# Side-chain preferences of a minibinder against a DUF736 protein

A phenylalanine projecting from a strand marked the binding site on the target, a DUF736 domain-containing protein from Alphaproteobacteria. Valines and a tyrosine extended this greasy surface, while arginines and strand backbone offered polar partners.

Target sequence: MAQIGTFTAKDGSYTGTIRTMTINVKAQLIPNKDKGSDGAPDFRLYAGGAELGAAWRQDSKDGERAYLAVKLDDPSFAAPVRAAFFENEKEGTGVMVWNRAKASA

Starting binder sequence: SEELDREFRLTADEVLVLADLLIEADGDPKEFLRRARRMDRRSAAARRAHRIVMEIERRTGGSDDRTHAAILNLVGASANRLARENQ

Co-folded model of the target and the binder:
Amino acid sequence: MAQIGTFTAKDGSYTGTIRTMTINVKAQLIPNKDKGSDGAPDFRLYAGGAELGAAWRQDSKDGERAYLAVKLDDPSFAAPVRAAFFENEKEGTGVMVWNRAKASA
Amino acid sequence: SEELDREFRLTADEVLVLADLLIEADGDPKEFLRRARRMDRRSAAARRAHRIVMEIERRTGGSDDRTHAAILNLVGASANRLARENQ
Repeated sequence: MAQIGTFTAKDGSYTGTIRTMTINVKAQLIPNKDKGSDGAPDFRLYAGGAELGAAWRQDSKDGERAYLAVKLDDPSFAAPVRAAFFENEKEGTGVMVWNRAKASA
Repeated sequence: SEELDREFRLTADEVLVLADLLIEADGDPKEFLRRARRMDRRSAAARRAHRIVMEIERRTGGSDDRTHAAILNLVGASANRLARENQ
């Protein structure tokens, strides 16, 4: 099932909406300034104060366009959800695209 | 980029198929193409997504890096267009 969420940039963060068949929540991607160990996420994703997941920047070799690899996980999910977030720096926006984890069959 | 989006005009389902391949490949162009060649093609969206990847691979002379970057740009541009159309 195709799902697209739109976000607007503000002060280094993104605020937007995640809509699925069962979820319609306001969400924020907030830069993770904590430069902990390797593998630390570049952004954390929140909905109403609850952390839903995290994102890691994936750059292409030519550096022309990058995207964020997003992982969403919440106790209410049957399985973690993976998504991609495509930044549009010129317009100050971003678009999140996700698909449910493949179920049996 | 926007030129590829104008040419291919991905549907929302096709964007999701390609985004899933990009996510699974974790930024590795060779892994992306390996997965694209073996992808499930049971749906119309999957079949068209596969054809587009192979066509772009042909245009780039088989370059994994250039094909991956082009698909990433296409998917991003298409997702942005579809988001605007949905508003």

The 87-residue minibinder engaged mainly through two helices. Helix 2 met target residues including Y67, R82 and V97, and helix 5 lay across target R65, F86 and V95. Each candidate was made from the best design so far, the incumbent, and compared with it. All structures and changes in binding described here were computed predictions, not measurements.

## The strands around target V95 and R82

The mutation N80->H replaced a helix 5 asparagine that rested on target V95. The modelled interface improved, and this candidate became the incumbent. The histidine touched target F86, N88, T93, G94 and V95, and formed hydrogen bonds to T93 and the F86 backbone. Its compact ring probably suited the site by combining flat packing surface with polar nitrogens.

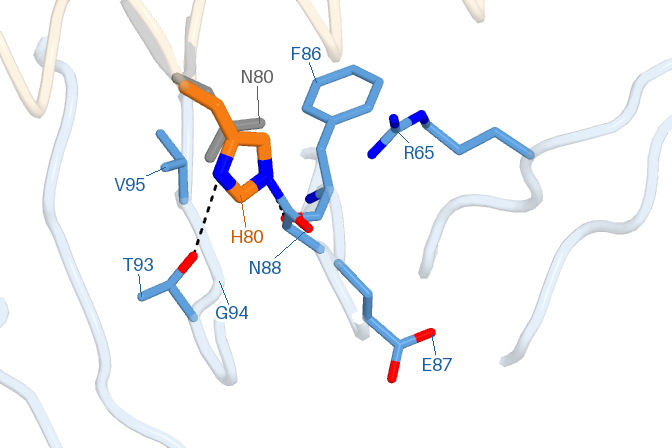
N80->H beside target F86, N88, T93 and V95, with the old side chain gray, the new one orange and target residues blue. Here and below, any dashes link polar atoms that lie close in one sampled model; the discussion ignores those that don't recur across predictions.

On helix 2, I23->F altered a residue that lay against target R82, A83 and A84 and made a backbone hydrogen bond to R82. The modelled interface deteriorated. Phenylalanine reached target V70 but lost A84 and the hydrogen bond, suggesting that a rigid ring fitted less well than a branched chain.

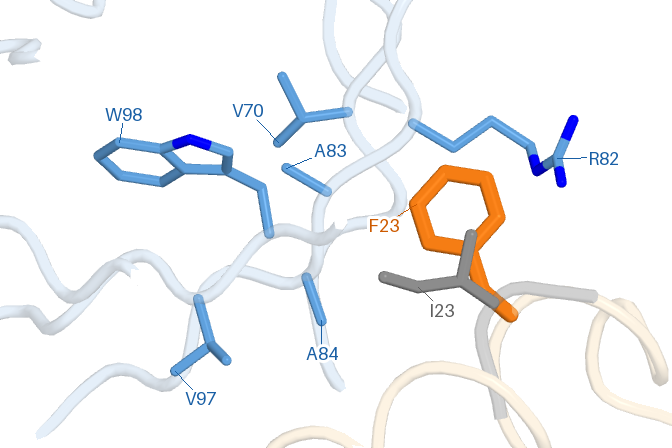
I23->F with target V70, R82, A83 and A84.

Q87->M changed the binder's terminal residue, which had no stable target contact. The modelled interface was essentially unchanged, and glutamine stayed. Methionine found no partner either, which probably explained the indifference, although the salt bridge from binder E24 to target R82 disappeared.

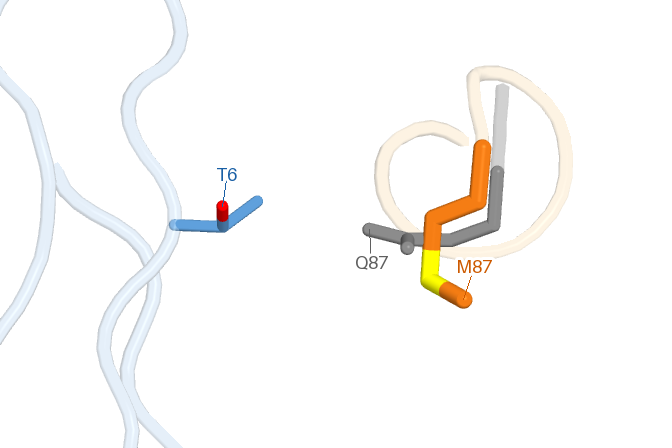
Q87->M near target T6.

## The target loops and neighbouring strands

D20->N/N73->G replaced an aspartate hydrogen-bonded to target N99 and an asparagine that grazed target E64 and R65. Together they improved the modelled interface, and both were carried forward. Binder N20 only brushed N99, and G73 made no lasting contact. These contacts did not explain the gain, and neither mutation could be credited alone.

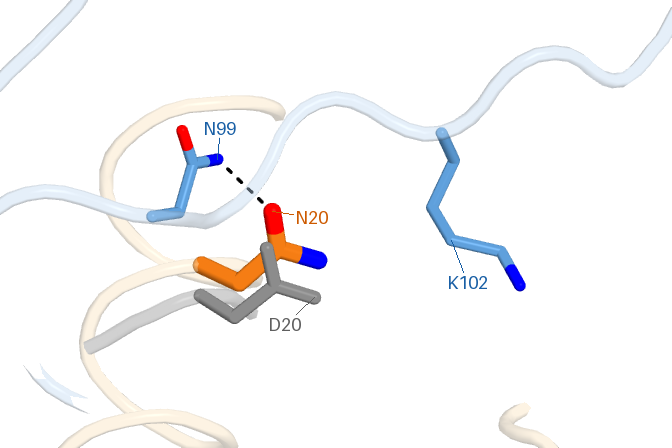
D20->N with target N99 and K102.

H80->W exchanged the histidine bonded to target T93 and the F86 backbone for a larger ring. The modelled interface deteriorated sharply. Tryptophan touched only T93 and made neither hydrogen bond, although binder A79 gained contact with target V95. The indole was probably too bulky to sit where histidine had.

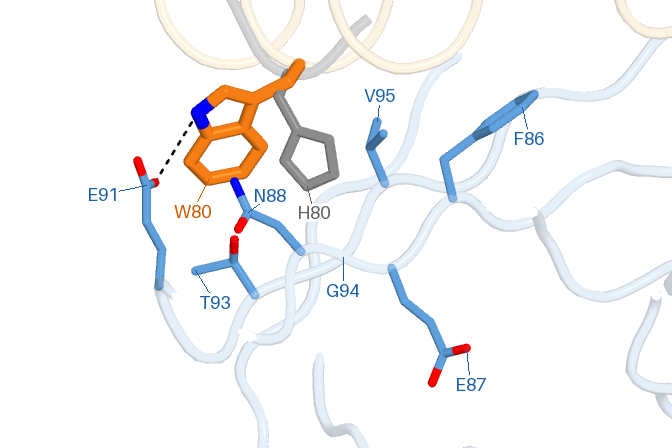
H80->W with target F86, N88, T93 and V95.

E24->D shortened a helix 2 glutamate that, in this incumbent, only skimmed target R82. The modelled interface held steady, so E24 remained. Aspartate lightly touched target R82 and N99; with the charge preserved, side-chain length seemed to matter little.

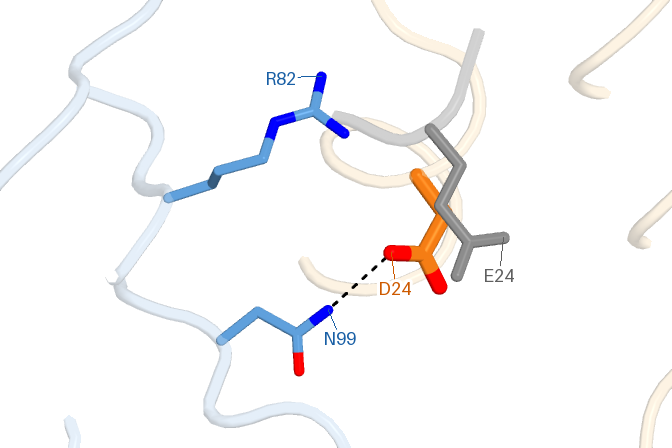
E24->D near target R82 and N99.

A83->L enlarged a binder alanine that sat against target V95. Here the modelled interface deteriorated. Leucine kept V95 and reached target I4 and T6, while elsewhere binder A79 gained target V95 and binder L16 lost target N99. The added bulk may have shifted the binder, but the contacts gave no clear cause.

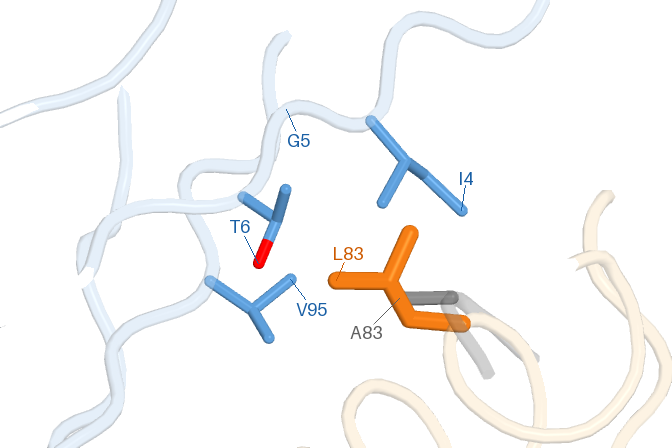
A83->L with target I4, T6 and V95.

With D65->T, a helix 5 aspartate lying against target K61 lost its charge. No appreciable change in the modelled interface followed, and the incumbent stood. Threonine also lay against K61, implying that this contact did not depend on a negative charge.

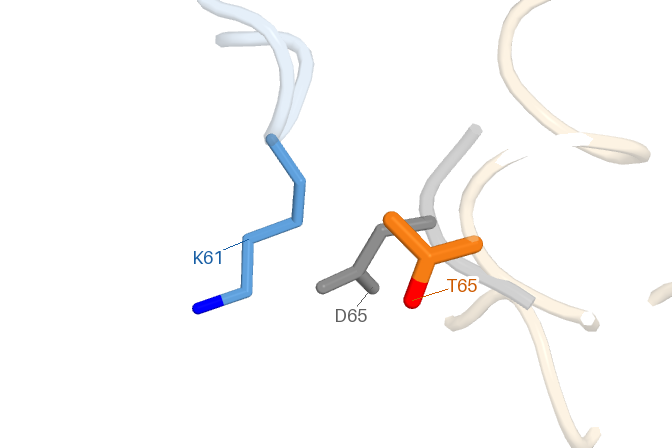
D65->T beside target K61.

## The surface around target F86 and Y67

A79->W replaced a helix 5 alanine in light contact with target I4, F86, V95 and V97. The modelled interface deteriorated severely. The binder could no longer be placed reliably, so no new contacts could be read. Alanine had probably occupied a close approach between helix and sheet with no room for tryptophan.

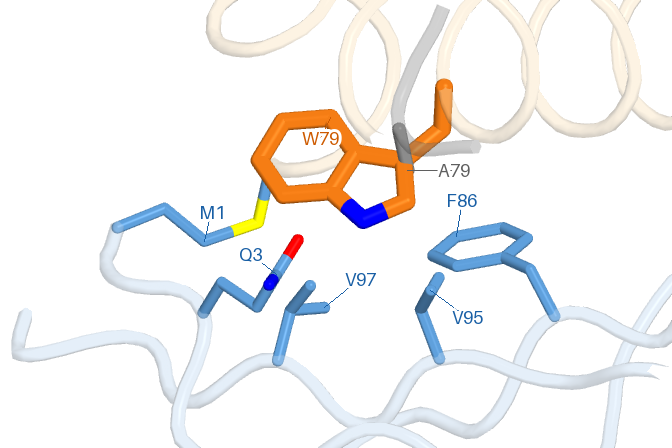
A79->W with target F86, V95 and V97.

I23->Q/Q87->T changed the isoleucine on target R82, A83 and A84, along with a terminal glutamine that now grazed target T6. The pair made the modelled interface deteriorate. Binder Q23 touched target A69 and R82 and made backbone-mediated hydrogen bonds with Y67, V70 and A83, while binder T87 had no regular partner. The polar bonds may not have repaid the loss of hydrophobic packing, though the two mutations were not separated.

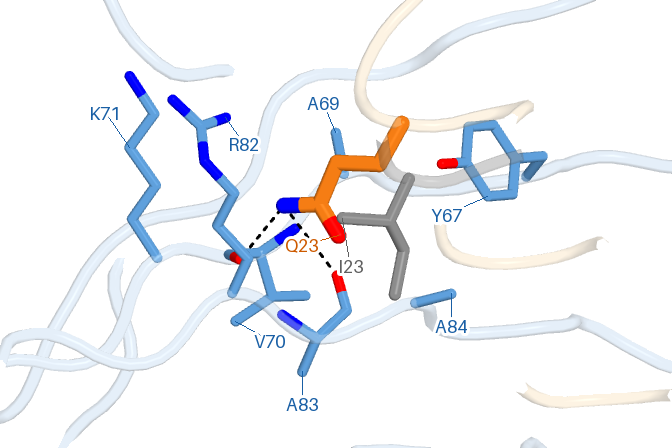
I23->Q with target Y67, V70, R82 and A83.

L22->I moved the branch point of a helix 2 leucine that only lightly met target Y67 and F86. The modelled interface improved, making this candidate the incumbent. Isoleucine settled against Y67, and binder G27 gained a backbone hydrogen bond to the same tyrosine. Binder L72 and A79 also gained contacts with target R65 and V95, respectively, so the new shape may have seated both helices better.

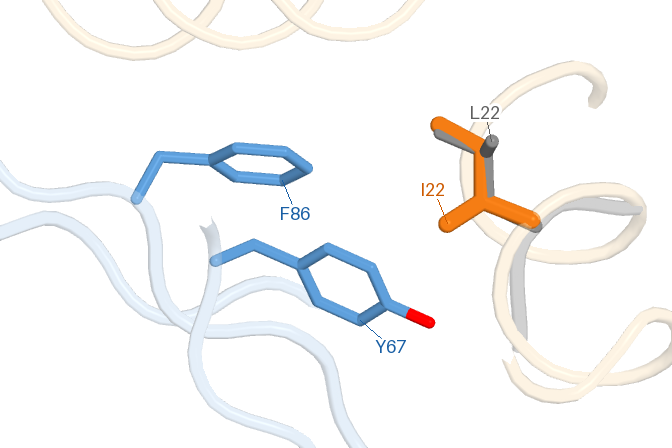
L22->I with target Y67 and F86.

At the binder's amino terminus, S1->D replaced a serine in marginal contact with target R65. The modelled interface stayed much the same, and the mutation was not kept. Aspartate formed a salt bridge with R65, while contact with target N99 passed from binder L16 to N20. A charge pair on a presumably mobile, solvated terminus may have been worth little.

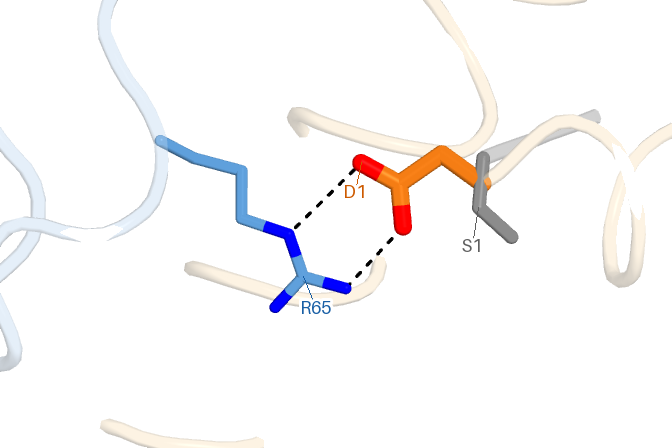
S1->D beside target R65.

G76->N added a side chain where helix 5 just brushed target F86. This left the modelled interface about level, and glycine was retained. Asparagine leaned on F86 and hydrogen-bonded to the target E87 backbone. Other contacts came and went, with binder D26 losing its bond to target Q58, so gains and losses possibly cancelled.

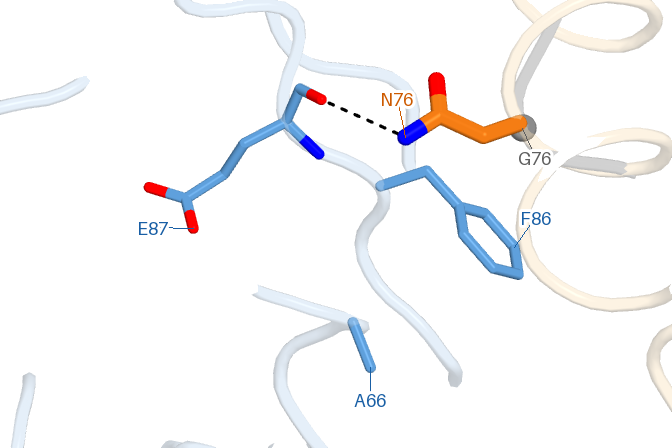
G76->N with target F86 and E87.

## The hydrophobic faces of the two helices

L16->Q/I23->W replaced a leucine touching target A2 and N99 and the isoleucine on target R82, A83 and A84. The modelled interface deteriorated. Binder Q16 kept only A2. W23 retained the isoleucine's partners, added target A69 and bonded to the target A83 backbone, but binder D26 lost target Q58. Either a polar residue at 16 or excess bulk at 23 could have been responsible.

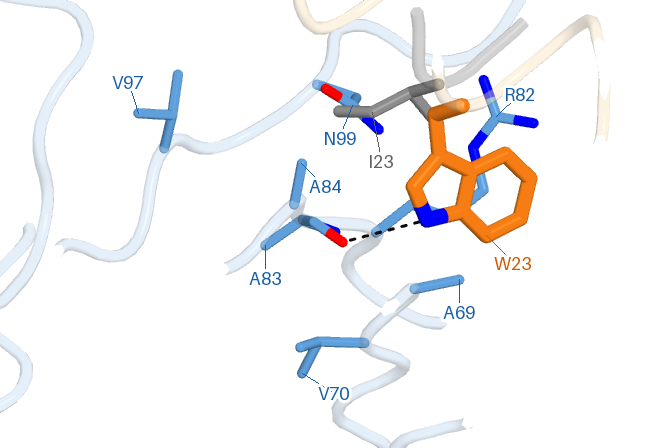
I23->W with target A69, R82, A83 and A84.

V75->L lengthened a helix 5 side chain resting on target F86. The modelled interface neither improved nor deteriorated appreciably, and valine stayed. Leucine met the same ring, which apparently accepted either aliphatic residue, although contacts with target Q58 and N99 lapsed elsewhere.

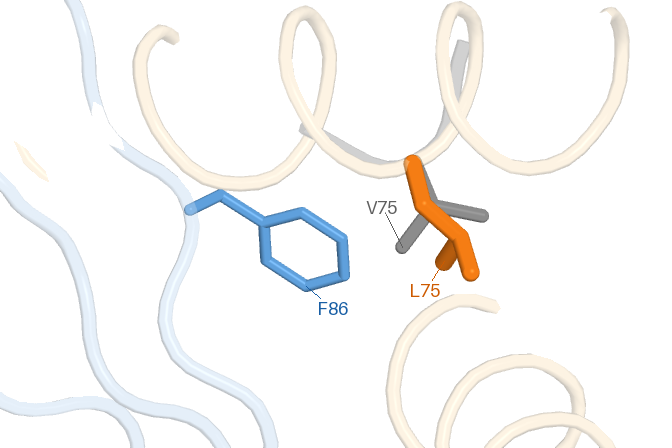
V75->L beside target F86.

In A19->W/D26->S, the binder gave up an alanine lying on target V97 and a loop aspartate hydrogen-bonded to target Q58. A large deterioration of the modelled interface followed, with no dependable placement of the binder. Crowding by tryptophan against the sheet was a plausible cause, but a contribution from the serine could not be excluded.

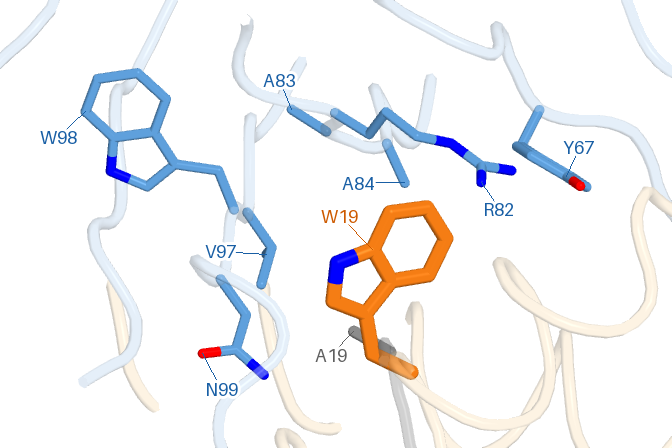
A19->W with target Y67, A84 and V97.

## The contacts at target T93 and R82

H80->Q substituted a flexible amide for the ring that touched target N88, T93, G94 and V95. The modelled interface deteriorated. Glutamine kept N88 and V95 and hydrogen-bonded to N88, but lost the bonds to T93 and the target F86 backbone. As with asparagine, polarity alone seemed unable to reproduce histidine's geometry.

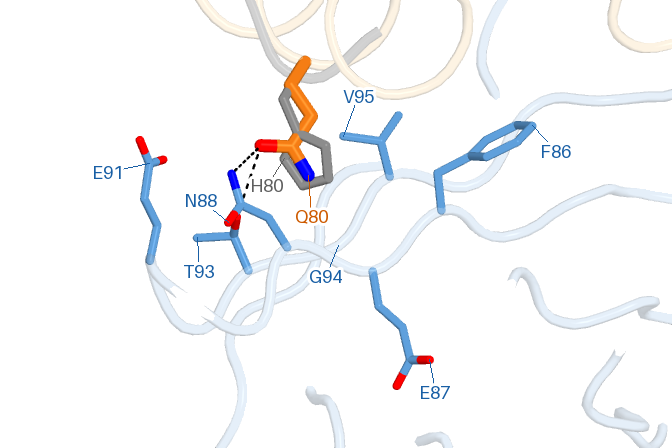
H80->Q with target F86, N88, T93 and V95.

A69->H/H80->Q combined that substitution with a change to a binder alanine that skimmed target S60, D62 and R65. The modelled interface deteriorated markedly. Binder H69 only grazed target S60 and E64, Q80 bonded to target N88 and the E87 backbone, and binder L72 lost target R65. Since H80->Q alone had cost less, H69 probably added to the damage, perhaps by crowding the target loop.

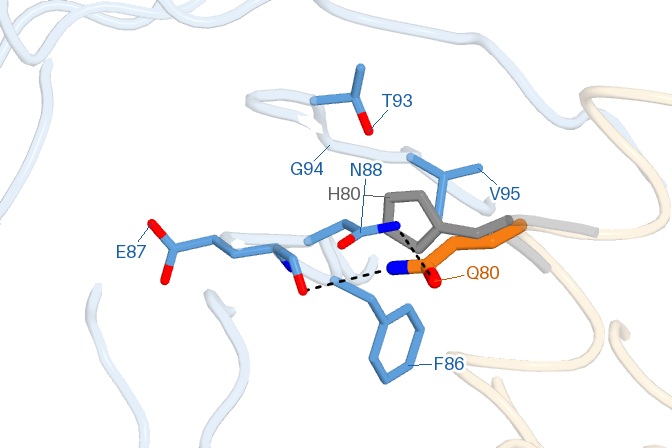
H80->Q, from the paired mutation, with target E87, N88 and V95.

I23->A/Q87->M trimmed the isoleucine covering target R82, A83 and A84 and replaced the unengaged terminal glutamine. The modelled interface deteriorated steeply. Alanine made only a backbone hydrogen bond to R82, and binder D26 and G27 lost their bonds to target Q58 and Y67. Because Q87->M had been neutral in an earlier incumbent, lost packing at position 23 was the likelier cause.

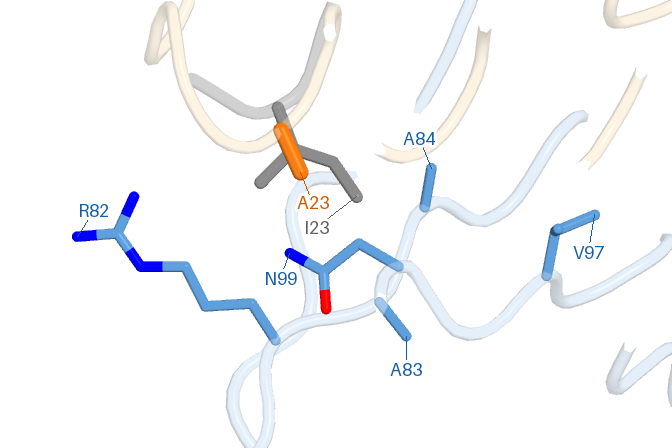
I23->A with target R82, A83 and A84.

## The interface as a whole

The best design carried D20->N/L22->I/N73->G/N80->H. Its modelled interface was greatly improved over that of the starting design and was predicted with confidence.

Final binder sequence: SEELDREFRLTADEVLVLANLIIEADGDPKEFLRRARRMDRRSAAARRAHRIVMEIERRTGGSDDRTHAAILGLVGASAHRLARENQ

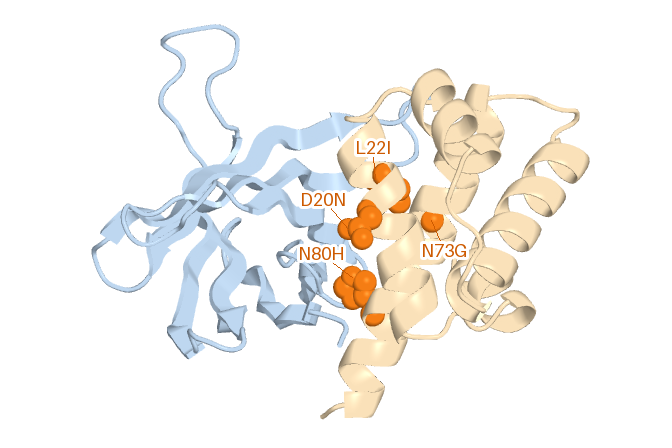
The final complex, with the target pale blue, the binder pale orange and side chains that differ from the start as orange spheres.

On helix 5, the predictions favored histidine at binder position 80, where it packed from target N88 to V95 while bonding to T93 and the F86 backbone; asparagine, glutamine and tryptophan all fared worse. Either valine or leucine served at 75, against target F86. On helix 2, they favored isoleucine at 22, against target Y67, and at 23, against target R82 to A84, where every candidate carrying an aromatic, polar or smaller residue fell behind. Binder N20 and G73 were supported only as a pair.

The predictions also favored keeping alanine at binder positions 79 and 83 and, on the less direct evidence of paired mutations, at 19 and 69. Bulk at these close approaches was the main thing to avoid, while changes at the termini or to the acidic residues at 24 and 65 offered no predicted gain. Overall, the modelled target preferred closely fitting side chains to larger ones that merely reached more of its surface.